# Antibody Side Chains at a Loop-Rich Site on a Pseudomonadota Protein

An arginine stands out at this site: a long, positively charged side chain among mostly uncharged loop residues and a short greasy patch. The target is a cytoplasmic protein from Pseudomonadota, and the sequence shown may be only one of its domains. The binder is an antibody Fv, made of a VH and a VL chain.

Target sequence: MPRSVRPLWKDVKTNYKLAGTHSCSLVFPNTCAIRMSEALVAAESALLNHFKTSGKNICPHGYVRGAQDLASILRNVWGKHDLGWVTPGSKPKNITGKRGVICYMNIPGYSGQGHIDLWNKTAPVGQAYWKASPIWFWKL

Starting binder: VH: EVQLVESGGGLIQPGGSLRLSCAASGLTISKSAMSWVRQAPGKGLEWVSVINYQGLTKYADSVKGRFTISRDNSKNTLYLQMNSLRAEDTAVYYCARFDNGFDSWGQGTLVTVSS VL: DIQMTQSPSSLSASVGDRVTITCQASQDIKKNLNWYQQKPGKAPKLLIYDASNLHTGVPSRFSGSGSGTDFTFTISSLQPEDIATYYCQQGYKIPLTFGQGTRLEIK

This is the structural model for those sequences.
């Protein structure tokens, strides 16, 4: 099965920024799907049209505002997540050594859609939430 | 439990200055997008200004150049410096966190600009 | 700037009635629309964010729908404690803007 528009890790990581002056970030003060969307589009520009036509909530630049919404789009475009967990409680063994996009949904005590981030072999680039359910991972 | 408590409102003459404060507990201002939203007596809500977690600020056109939003992270406190006040600035001023909408609000502080 | 227009400006309804308030944006805001309740002398309270998501602790009789320019807020069975003014607000572009409000009274 072809994996349409899945960019390379290095290209996404190079464009993934912790800080931004993007106007949409005023409504999502933490790490947000907007920054992941921006990095993914910078690495693979064809993704922008997939975001804009997804029916999900987007900012004026076409970037997806919600972590779960972005994960849903990626499932449609990249296919089923390569790894998944339901409330693992701690870092799962089978993520070690891998690099990719990880989405944490239904995080206890958090409002909103959850958190989406990059994973670099043994650690998150940003934050990890191992009490989330589900957690989806796509290898890049 | 999130609490936001505004202070510094009062009666001031046109052309005067006031500084509003918003003390926060149960949330960290430096990790939030914080706004001032005002409501003139008997009127609707008007967004005034925002400072985000990166320190980026934006203002409504009606207050640009006269109002300055700032924060003191060590005191977990948001400020609004209001200069060159006008009668149309008369309102209850709320501080509010913007996350999924304005999900936390203070009780408001009244600013009255009148001769 | 994005103008938000609510309808109606005011309404009266009986306990148990279904109440509907609409909000129209002057341009496409996707689903970046929030709803608030404000009781006299109190700060607003968030009810619904991003068109249709209930904020934590909000009773299930409140709901929202819509996208683009046309949005609807519904109270499925009006309760006495729902007397308030309701506001919509777009979170799509700065400046953030509110509708003019809808005053809801009980008959």
């Amino acid at each position: 099965m072809p994996r349409s528009v899945r960019p390379l890790w290095k290209d996404v990581k190079t464009n993934y920024k912790l800080a931004g002056t993007h106007s949409c970030s005023l409504v999502f003060p933490n790490t947000c799907a907007i920054r992941m969307s921006e990095a993914l589009v910078a690495a693979e520009s064809a993704l922008l049209n997939h975001f804009k036509t997804s029916g999900k909530n987007i900012c004026p630049h076409g970037y997806v505002r919600g972590a779960q919404d972005l994960a849903s789009i990626l499932r449609n475009v990249w296919g089923k997540h390569d790894l998944g967990w339901v409330t693992p409680g701690s870092k799962p063994k089978n993520i070690t050594g891998k690099r990719g996009v990880i989405c944490y949904m239904n995080i206890p005590g958090y409002s909103g859609q959850g958190h989406i981030d990059l994973w670099n072999k043994t650690a998150p680039v940003g934050q990890a939430y191992w009490k989330a359910s589900p957690i989806w991972f796509w290898k890049l | 439990e999130v609490q936001l408590v505004e202070s510094g409102g009062g009666l001031i003459q046109p052309g005067g200055s006031l500084r509003l404060s918003c003390a926060a507990s149960g949330l960290t201002i430096s990790k939030s997008a914080m706004s001032w939203v005002r409501q003139a007596p008997g009127k609707g809500l008007e967004w005034v200004s925002v400072i985000n977690y990166q320190g980026l600020t934006k203002y409504a056109d009606s207050v640009k150049g006269r109002f300055t939003i700032s924060r003191d992270n060590s005191k977990n406190t948001l400020y609004l410096q209001m200069n060159s006040l006008r009668a149309e600035d008369t309102a209850v001023y709320y501080c509010a966190r913007f996350d999924n909408g304005f999900d936390s609000w203070g009780q408001g502080t009244l600013v009255t600009v009148s001769s | 700037d994005i103008q938000m227009t609510q309808s109606p400006s005011s309404l009266s309804a009986s306990v148990g009635d279904r109440v509907t308030i609409t909000c129209q944006a002057s341009q496409d805001i996707k689903k970046n629309l929030n709803w608030y309740q404000q009781k006299p002398g109190k700060a607003p309270k968030l009810l619904i964010y991003d068109a249709s998501n209930l904020h934590t602790g909000v009773p299930s009789r409140f709901s929202g729908s819509g996208s683009g320019t046309d949005f609807t807020f519904t109270i499925s069975s009006l309760q006495p404690e729902d007397i308030a003014t309701y506001y919509c607000q777009q979170g799509y572009k700065i400046p953030l803007t509110f509708g003019q409000g809808t005053r809801l009274e009980i008959k």

The arginine is target Arg65. Near it lie target Asn57, Ile58, Cys59 and Pro60, while Leu26, Val27, Phe28 and Pro29 form the greasy patch. Numbering runs sequentially along each chain. Structures and binding effects alike are computed by a model, not measured in a laboratory.

Each trial changes the template, meaning the best design so far.

## Trial 1

Problem: The swap is VH Tyr53Ser/Leu56Lys/Asp99Glu. In CDR-H2, Tyr53 lightly touches target Ser25 and Pro29, and Leu56 packs against Leu26. In CDR-H3, Asp99 only grazes Pro29. What is the expected effect on binding?

Solution: It is expected to enhance binding, by a plain margin, so all three changes enter the template. Lys56 still lies against Leu26, Ser53 makes slight contact with Gly20, and Glu99 now packs on Pro29. VL Leu96 also gains contact with Val27. Glutamate's extra length may help it reach Pro29, but the three changes can't be credited separately.

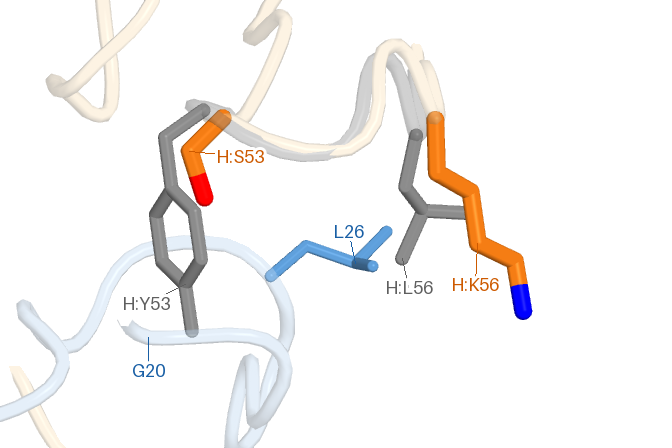
Close-up of VH Tyr53Ser and Leu56Lys, with the old binder laid onto the new pose: old side chains gray, new ones orange, and target residues Gly20 and Leu26 blue. Only one of the repeated predictions is pictured each time, with dashes for its possible hydrogen bonds; some don't hold up in repeat predictions, and the text doesn't count them.

## Trial 2

Problem: The swap is VH Lys58Tyr/VL Lys93Thr/VL Leu96Phe. VH Lys58, in CDR-H2, rests on target Leu26. In CDR-L3, Lys93 packs on Pro60 and Leu96 on Val27. Is this variant worth pursuing for binding?

Solution: No, it is predicted to bind far worse, and the template stays as it is. The model offers no reliable placement for the new side chains. Threonine is much shorter than lysine and may give up cover over Pro60, but any of the three changes could be responsible.

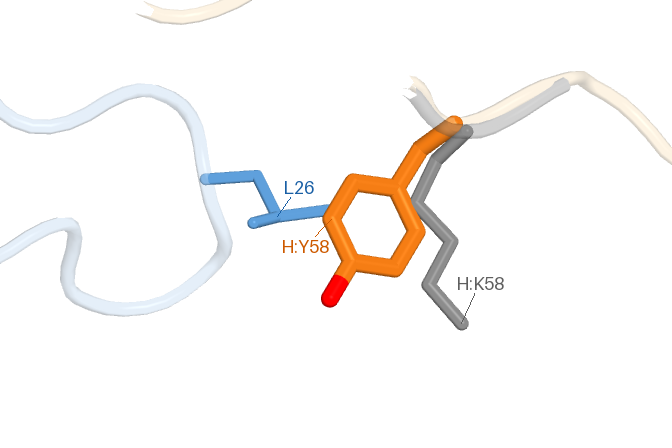
Close-up of VH Lys58Tyr, with the variant laid onto the earlier design's pose and target Leu26 drawn.

## Trial 3

Problem: The swap is VL Tyr92Gln, alone. Tyr92 sits in CDR-L3 and packs on target Cys59 and Pro60. How would binding shift if the binder took it on?

Solution: It would likely weaken, and by a large margin; the template is kept. Gln92 has no dependable modelled position. With a single change, the predicted loss belongs to this position. Glutamine lacks the broad aromatic ring that covers Cys59 and Pro60, which is the likely reason.

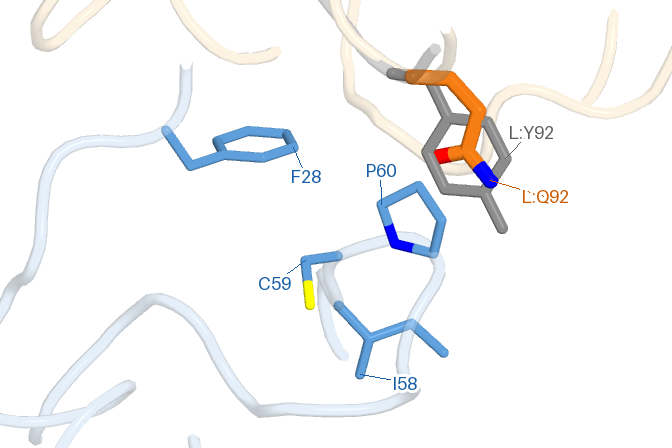
Close-up of VL Tyr92Gln, with the variant laid onto the earlier design's pose and target residues Phe28, Ile58, Cys59 and Pro60 drawn.

## Trial 4

Problem: The swap is VH Glu99Ile/VL Ile29Phe/VL Gly91Phe. Glu99 packs on target Pro29. Ile29, in CDR-L1, has no lasting contact with the target, and Gly91, in CDR-L3, just brushes Phe28. Tighter, looser or the same?

Solution: Looser, by prediction, though not as severely as in the previous two trials. The template is unchanged. The new side chains can't be placed with confidence. Two bulky phenylalanines may crowd the light-chain loops, but the contacts don't settle which change matters.

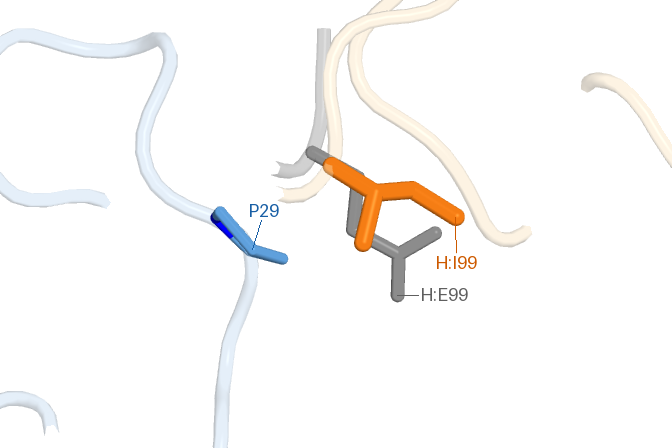
Close-up of VH Glu99Ile, with the variant laid onto the earlier design's pose and target Pro29 drawn.

## Trial 5

Problem: The swap is VH Asn52Gln/Gln54Thr/VL Ile29His. In CDR-H2, Asn52 packs on target Leu26 and Gln54 on Thr21. VL Ile29 still has no steady target contact. Which label fits: beneficial, detrimental or neutral?

Solution: Detrimental, with a large predicted loss, so the template stands. No new contacts can be read reliably. Gln52 keeps the amide but is longer, while Thr54 is shorter than the glutamine it replaces. Either change in reach could disturb this loop, and the trial can't separate them.

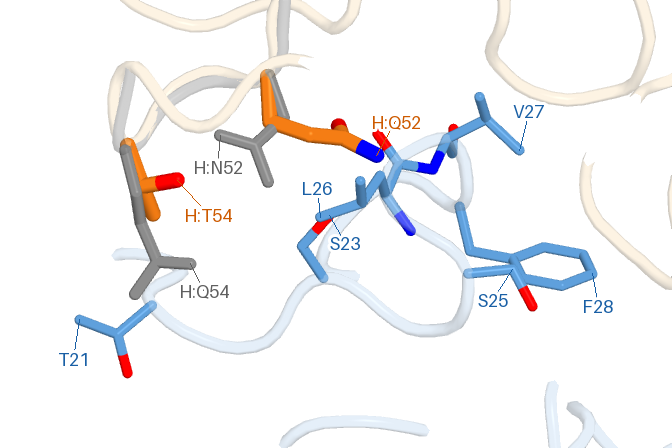
Close-up of VH Asn52Gln and Gln54Thr, with the variant laid onto the earlier design's pose and target residues Thr21, Ser23, Ser25, Leu26, Val27 and Phe28 drawn.

## Trial 6

Problem: The swap is VL Ile29Leu/Asn32Asp/Asp50Glu. Asn32, in CDR-L1, hydrogen-bonds to target Asn57 and Arg65 and to the backbone of Ile58. Asp50, in CDR-L2, forms a salt bridge with Arg65. The goal is a binder at least as good as the template. Does this variant clear that bar?

Solution: No, it is predicted to fall far short, and the template remains. The model can't settle the new side chains. More negative charge near Arg65 might sound helpful, so charge alone doesn't explain the loss. Asp32 does lack the amide of asparagine, which may matter at a residue with several polar partners.

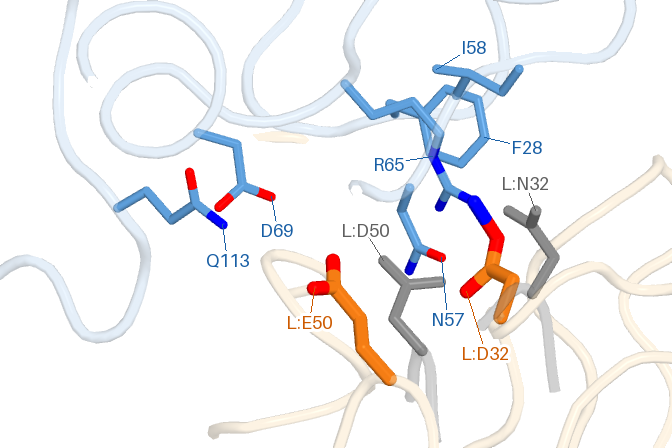
Close-up of VL Asn32Asp and Asp50Glu, with target residues Phe28, Asn57, Ile58, Arg65, Asp69 and Gln113 drawn.

## Trial 7

Problem: The swap is VH Asn52Tyr, alone. In the template, Asn52 packs on target Leu26 from CDR-H2. What is the expected effect on binding?

Solution: It is expected to diminish binding greatly, and the template is retained. Tyr52 has no trustworthy placement. Here the predicted loss can be assigned to position 52. Tyrosine is far larger than asparagine, so it probably doesn't fit the space beside Leu26.

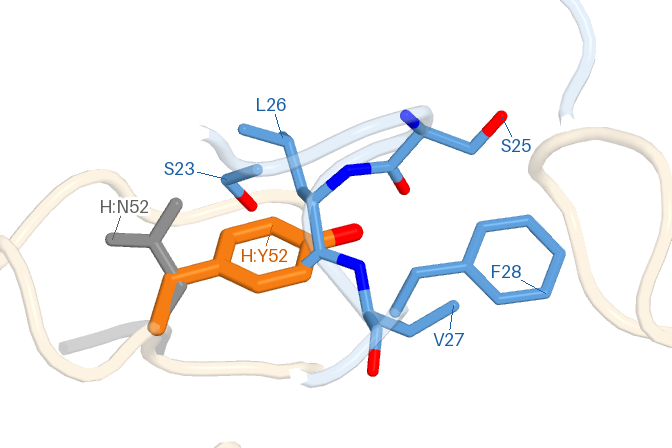
Close-up of VH Asn52Tyr, with the variant laid onto the earlier design's pose and target residues Ser23, Ser25, Leu26, Val27 and Phe28 drawn.

## Trial 8

Problem: The swap is VH Val50Ile/VL Gly91His/VL Tyr92Lys. Val50, in CDR-H2, makes slight contact with target Leu26. Gly91 brushes Phe28, and Tyr92 covers Cys59 and Pro60. Is this variant worth pursuing for binding?

Solution: No, it is predicted to bind far worse, leaving the template alone. The new contacts are unresolved. Losing the aromatic ring at 92 is a likely contributor, in line with Tyr92Gln, though the other two changes can't be cleared.

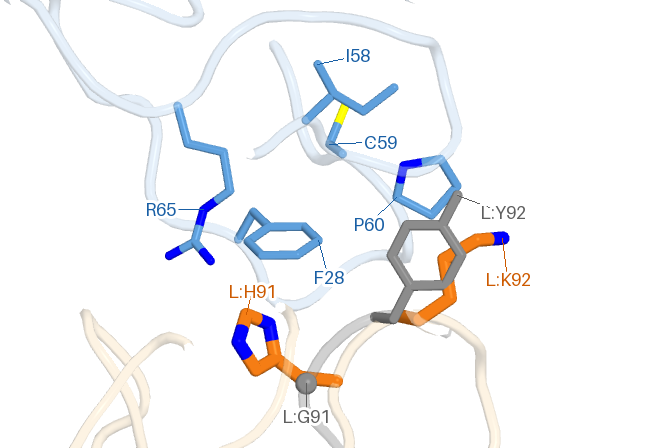
Close-up of VL Tyr92Lys and Gly91His, with the variant laid onto the earlier design's pose and target residues Phe28, Ile58, Cys59, Pro60 and Arg65 drawn.

## Trial 9

Problem: The swap is VL Gly91Leu, alone. Gly91 has no side chain and makes only slight contact with target Phe28. How would binding shift?

Solution: It would probably strengthen, and by a large margin, so Leu91 joins the template. Leu91 lightly touches Val27 and Phe28. Elsewhere, VH Phe98 gains packing on Pro29 and VL Asn32 gains it on Phe28, while VH Glu99 loses its firmer hold on Pro29. A greasy side chain suits this patch, but such light direct contact explains only part of the predicted gain.

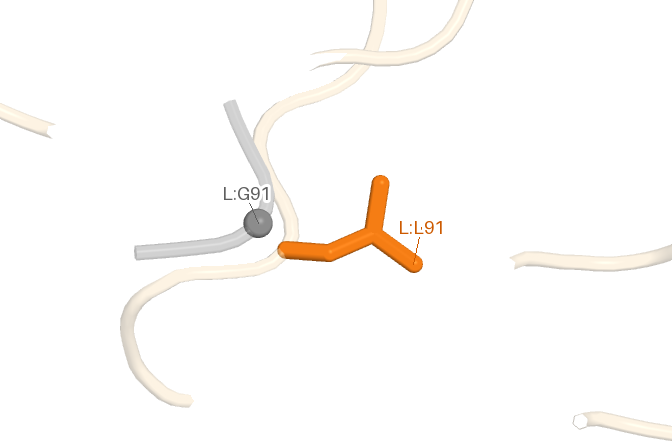
Close-up of VL Gly91Leu, where no target residue is close enough to be drawn.

## Trial 10

Problem: The swap is VH Phe98Tyr/Glu99Met/VL Tyr92Leu. Phe98, in CDR-H3, packs on target Val27 and Pro29. Glu99 makes slight contact with Pro29 and Asn30, and VL Tyr92 still covers Cys59 and Pro60. Tighter, looser or the same?

Solution: Looser, by a large predicted margin, and the template holds. None of the new side chains is placed reliably. Leucine is greasy but not aromatic, so the missing ring at 92 is again a plausible cause. The trial doesn't isolate it.

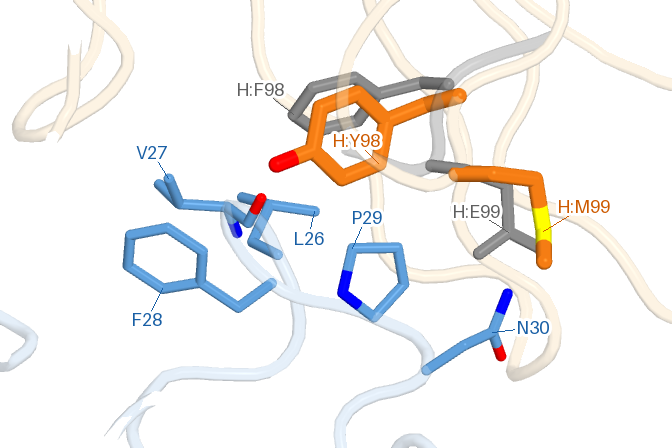
Close-up of VH Phe98Tyr and Glu99Met, with the variant laid onto the earlier design's pose and target residues Leu26, Val27, Phe28, Pro29 and Asn30 drawn.

## Trial 11

Problem: The swap is VH Phe98Tyr/VL Lys31Tyr/VL Ile94Leu. Phe98 packs on target Val27 and Pro29. Lys31, in CDR-L1, packs on Asn57 and hydrogen-bonds to it through its own backbone. Ile94, in CDR-L3, packs on Val27. Which label fits: beneficial, detrimental or neutral?

Solution: Beneficial, with a large predicted gain, and all three changes enter the template. Tyr98 keeps the packing and adds a side-chain hydrogen bond to the backbone of Val27. Tyr31 keeps both contacts with Asn57, and Leu94 now reaches Leu26 as well as Val27. Tyrosine's hydroxyl, absent from phenylalanine, probably helps, but the credit is shared.

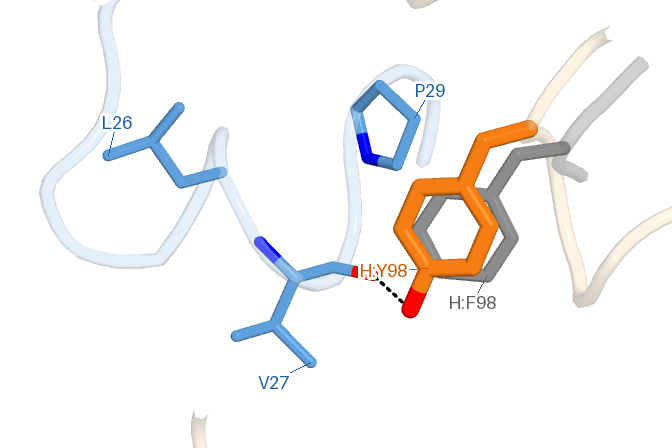
Close-up of VH Phe98Tyr, with target residues Leu26, Val27 and Pro29 drawn.

## Trial 12

Problem: The swap is VL Asp50Met, alone. Asp50 holds target Arg65 in a salt bridge. Does this variant at least match the template?

Solution: No, it is predicted to fall far short, and the template is kept. Met50 has no reliable pose. Methionine carries no charge and can't form a salt bridge with Arg65, which is the likely reason.

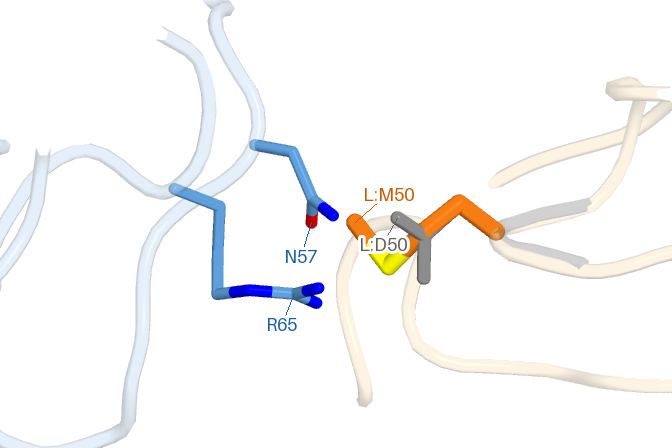
Close-up of VL Asp50Met, with the variant laid onto the earlier design's pose and target residues Asn57 and Arg65 drawn.

## Trial 13

Problem: The swap is VH Asn52Val/Gln54Ser/VL Leu91Tyr. In the current template, Asn52 hydrogen-bonds to target Ser25 and packs on Leu26. Gln54 packs on Gly20 and Thr21, and Leu91 on Phe28. What is the expected effect on binding?

Solution: It is expected to diminish binding greatly, so the template stays. The new contacts can't be trusted. Valine can't make a side-chain hydrogen bond to Ser25, a probable part of the loss, though the other changes may share it.

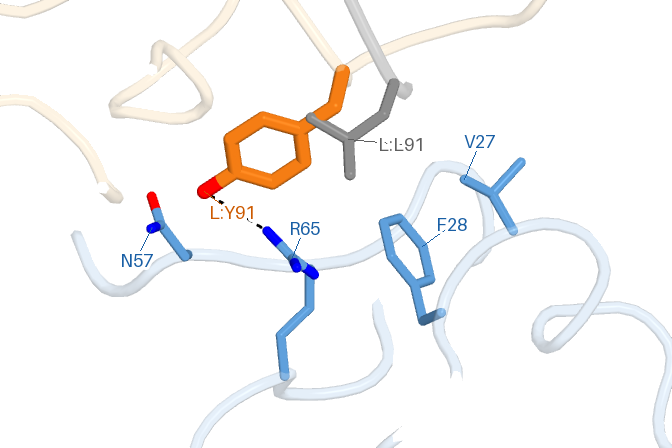
Close-up of VL Leu91Tyr, with target residues Val27, Phe28, Asn57 and Arg65 drawn.

## Trial 14

Problem: The swap is VH Ala33Val/Tyr98Ile/VL Asn32Ile. Ala33, in CDR-H1, packs on target Pro29. Tyr98 packs on Val27 and Pro29 and hydrogen-bonds to the backbone of Val27. Asn32 packs on Phe28 and hydrogen-bonds to Asn57, Arg65 and the backbone of Ile58. Is this variant worth pursuing for binding?

Solution: No, it is predicted to bind far worse, and the template is unchanged. The model gives no clear new contacts. Isoleucine can't make side-chain hydrogen bonds at either 98 or 32, which probably accounts for much of the loss, though Ala33Val is not ruled out.

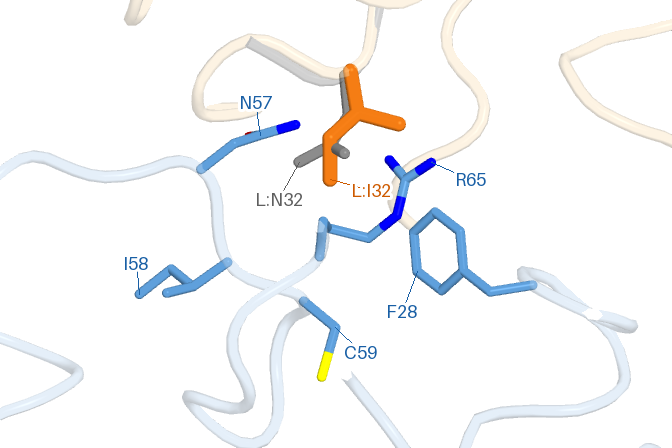
Close-up of VL Asn32Ile, with the variant laid onto the earlier design's pose and target residues Phe28, Asn57, Ile58, Cys59 and Arg65 drawn.

## The best design and what the target wants

The best design overall is the one from trial 11, predicted to bind far better than the start.

Final binder: VH: EVQLVESGGGLIQPGGSLRLSCAASGLTISKSAMSWVRQAPGKGLEWVSVINSQGKTKYADSVKGRFTISRDNSKNTLYLQMNSLRAEDTAVYYCARYENGFDSWGQGTLVTVSS VL: DIQMTQSPSSLSASVGDRVTITCQASQDIKYNLNWYQQKPGKAPKLLIYDASNLHTGVPSRFSGSGSGTDFTFTISSLQPEDIATYYCQQLYKLPLTFGQGTRLEIK

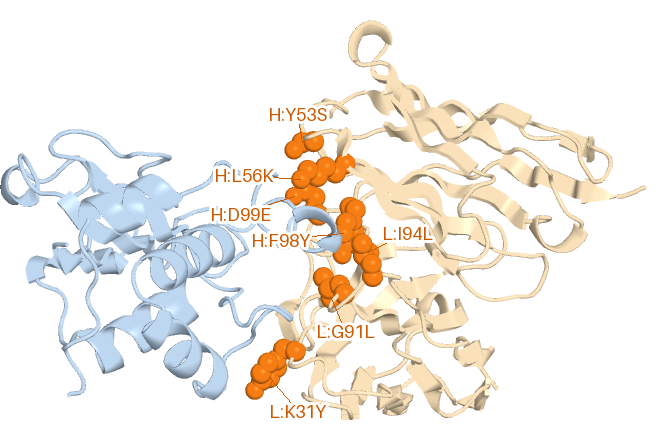
The whole final complex, with the target pale blue, the binder pale orange, and the side chains that differ from the start shown as orange spheres.

The predictions favor a negative charge facing target Arg65. VL Asp50 supplies it, and losing that charge alone is costly. Glutamate also fares badly there, but only in company, so its own effect is unknown. VL Asn32 and VH Asn100 add hydrogen bonds to Arg65, and neither aspartate nor isoleucine succeeds at 32 in the combinations tried.

Over Cys59 and Pro60, the predictions favor an aromatic ring at VL 92. Glutamine fails there alone, and lysine and leucine fail in groups.

The greasy patch favors leucine at VL 91, the clearest single gain. Larger aromatic residues at 91 appear only in losing groups, so caution is reasonable rather than proven. VL Leu94 and VH Tyr98 also sit well here, Tyr98 pairing an aromatic ring with a polar hydroxyl.

At VH 52, the predictions favor a compact amide. Tyrosine fails alone, and glutamine and valine fail in groups. Keeping VH Gln54 is the cautious choice, since both shorter replacements came in losing groups.

What to avoid, then, is removing the charge at VL 50, the ring at VL 92 or the small amide at VH 52.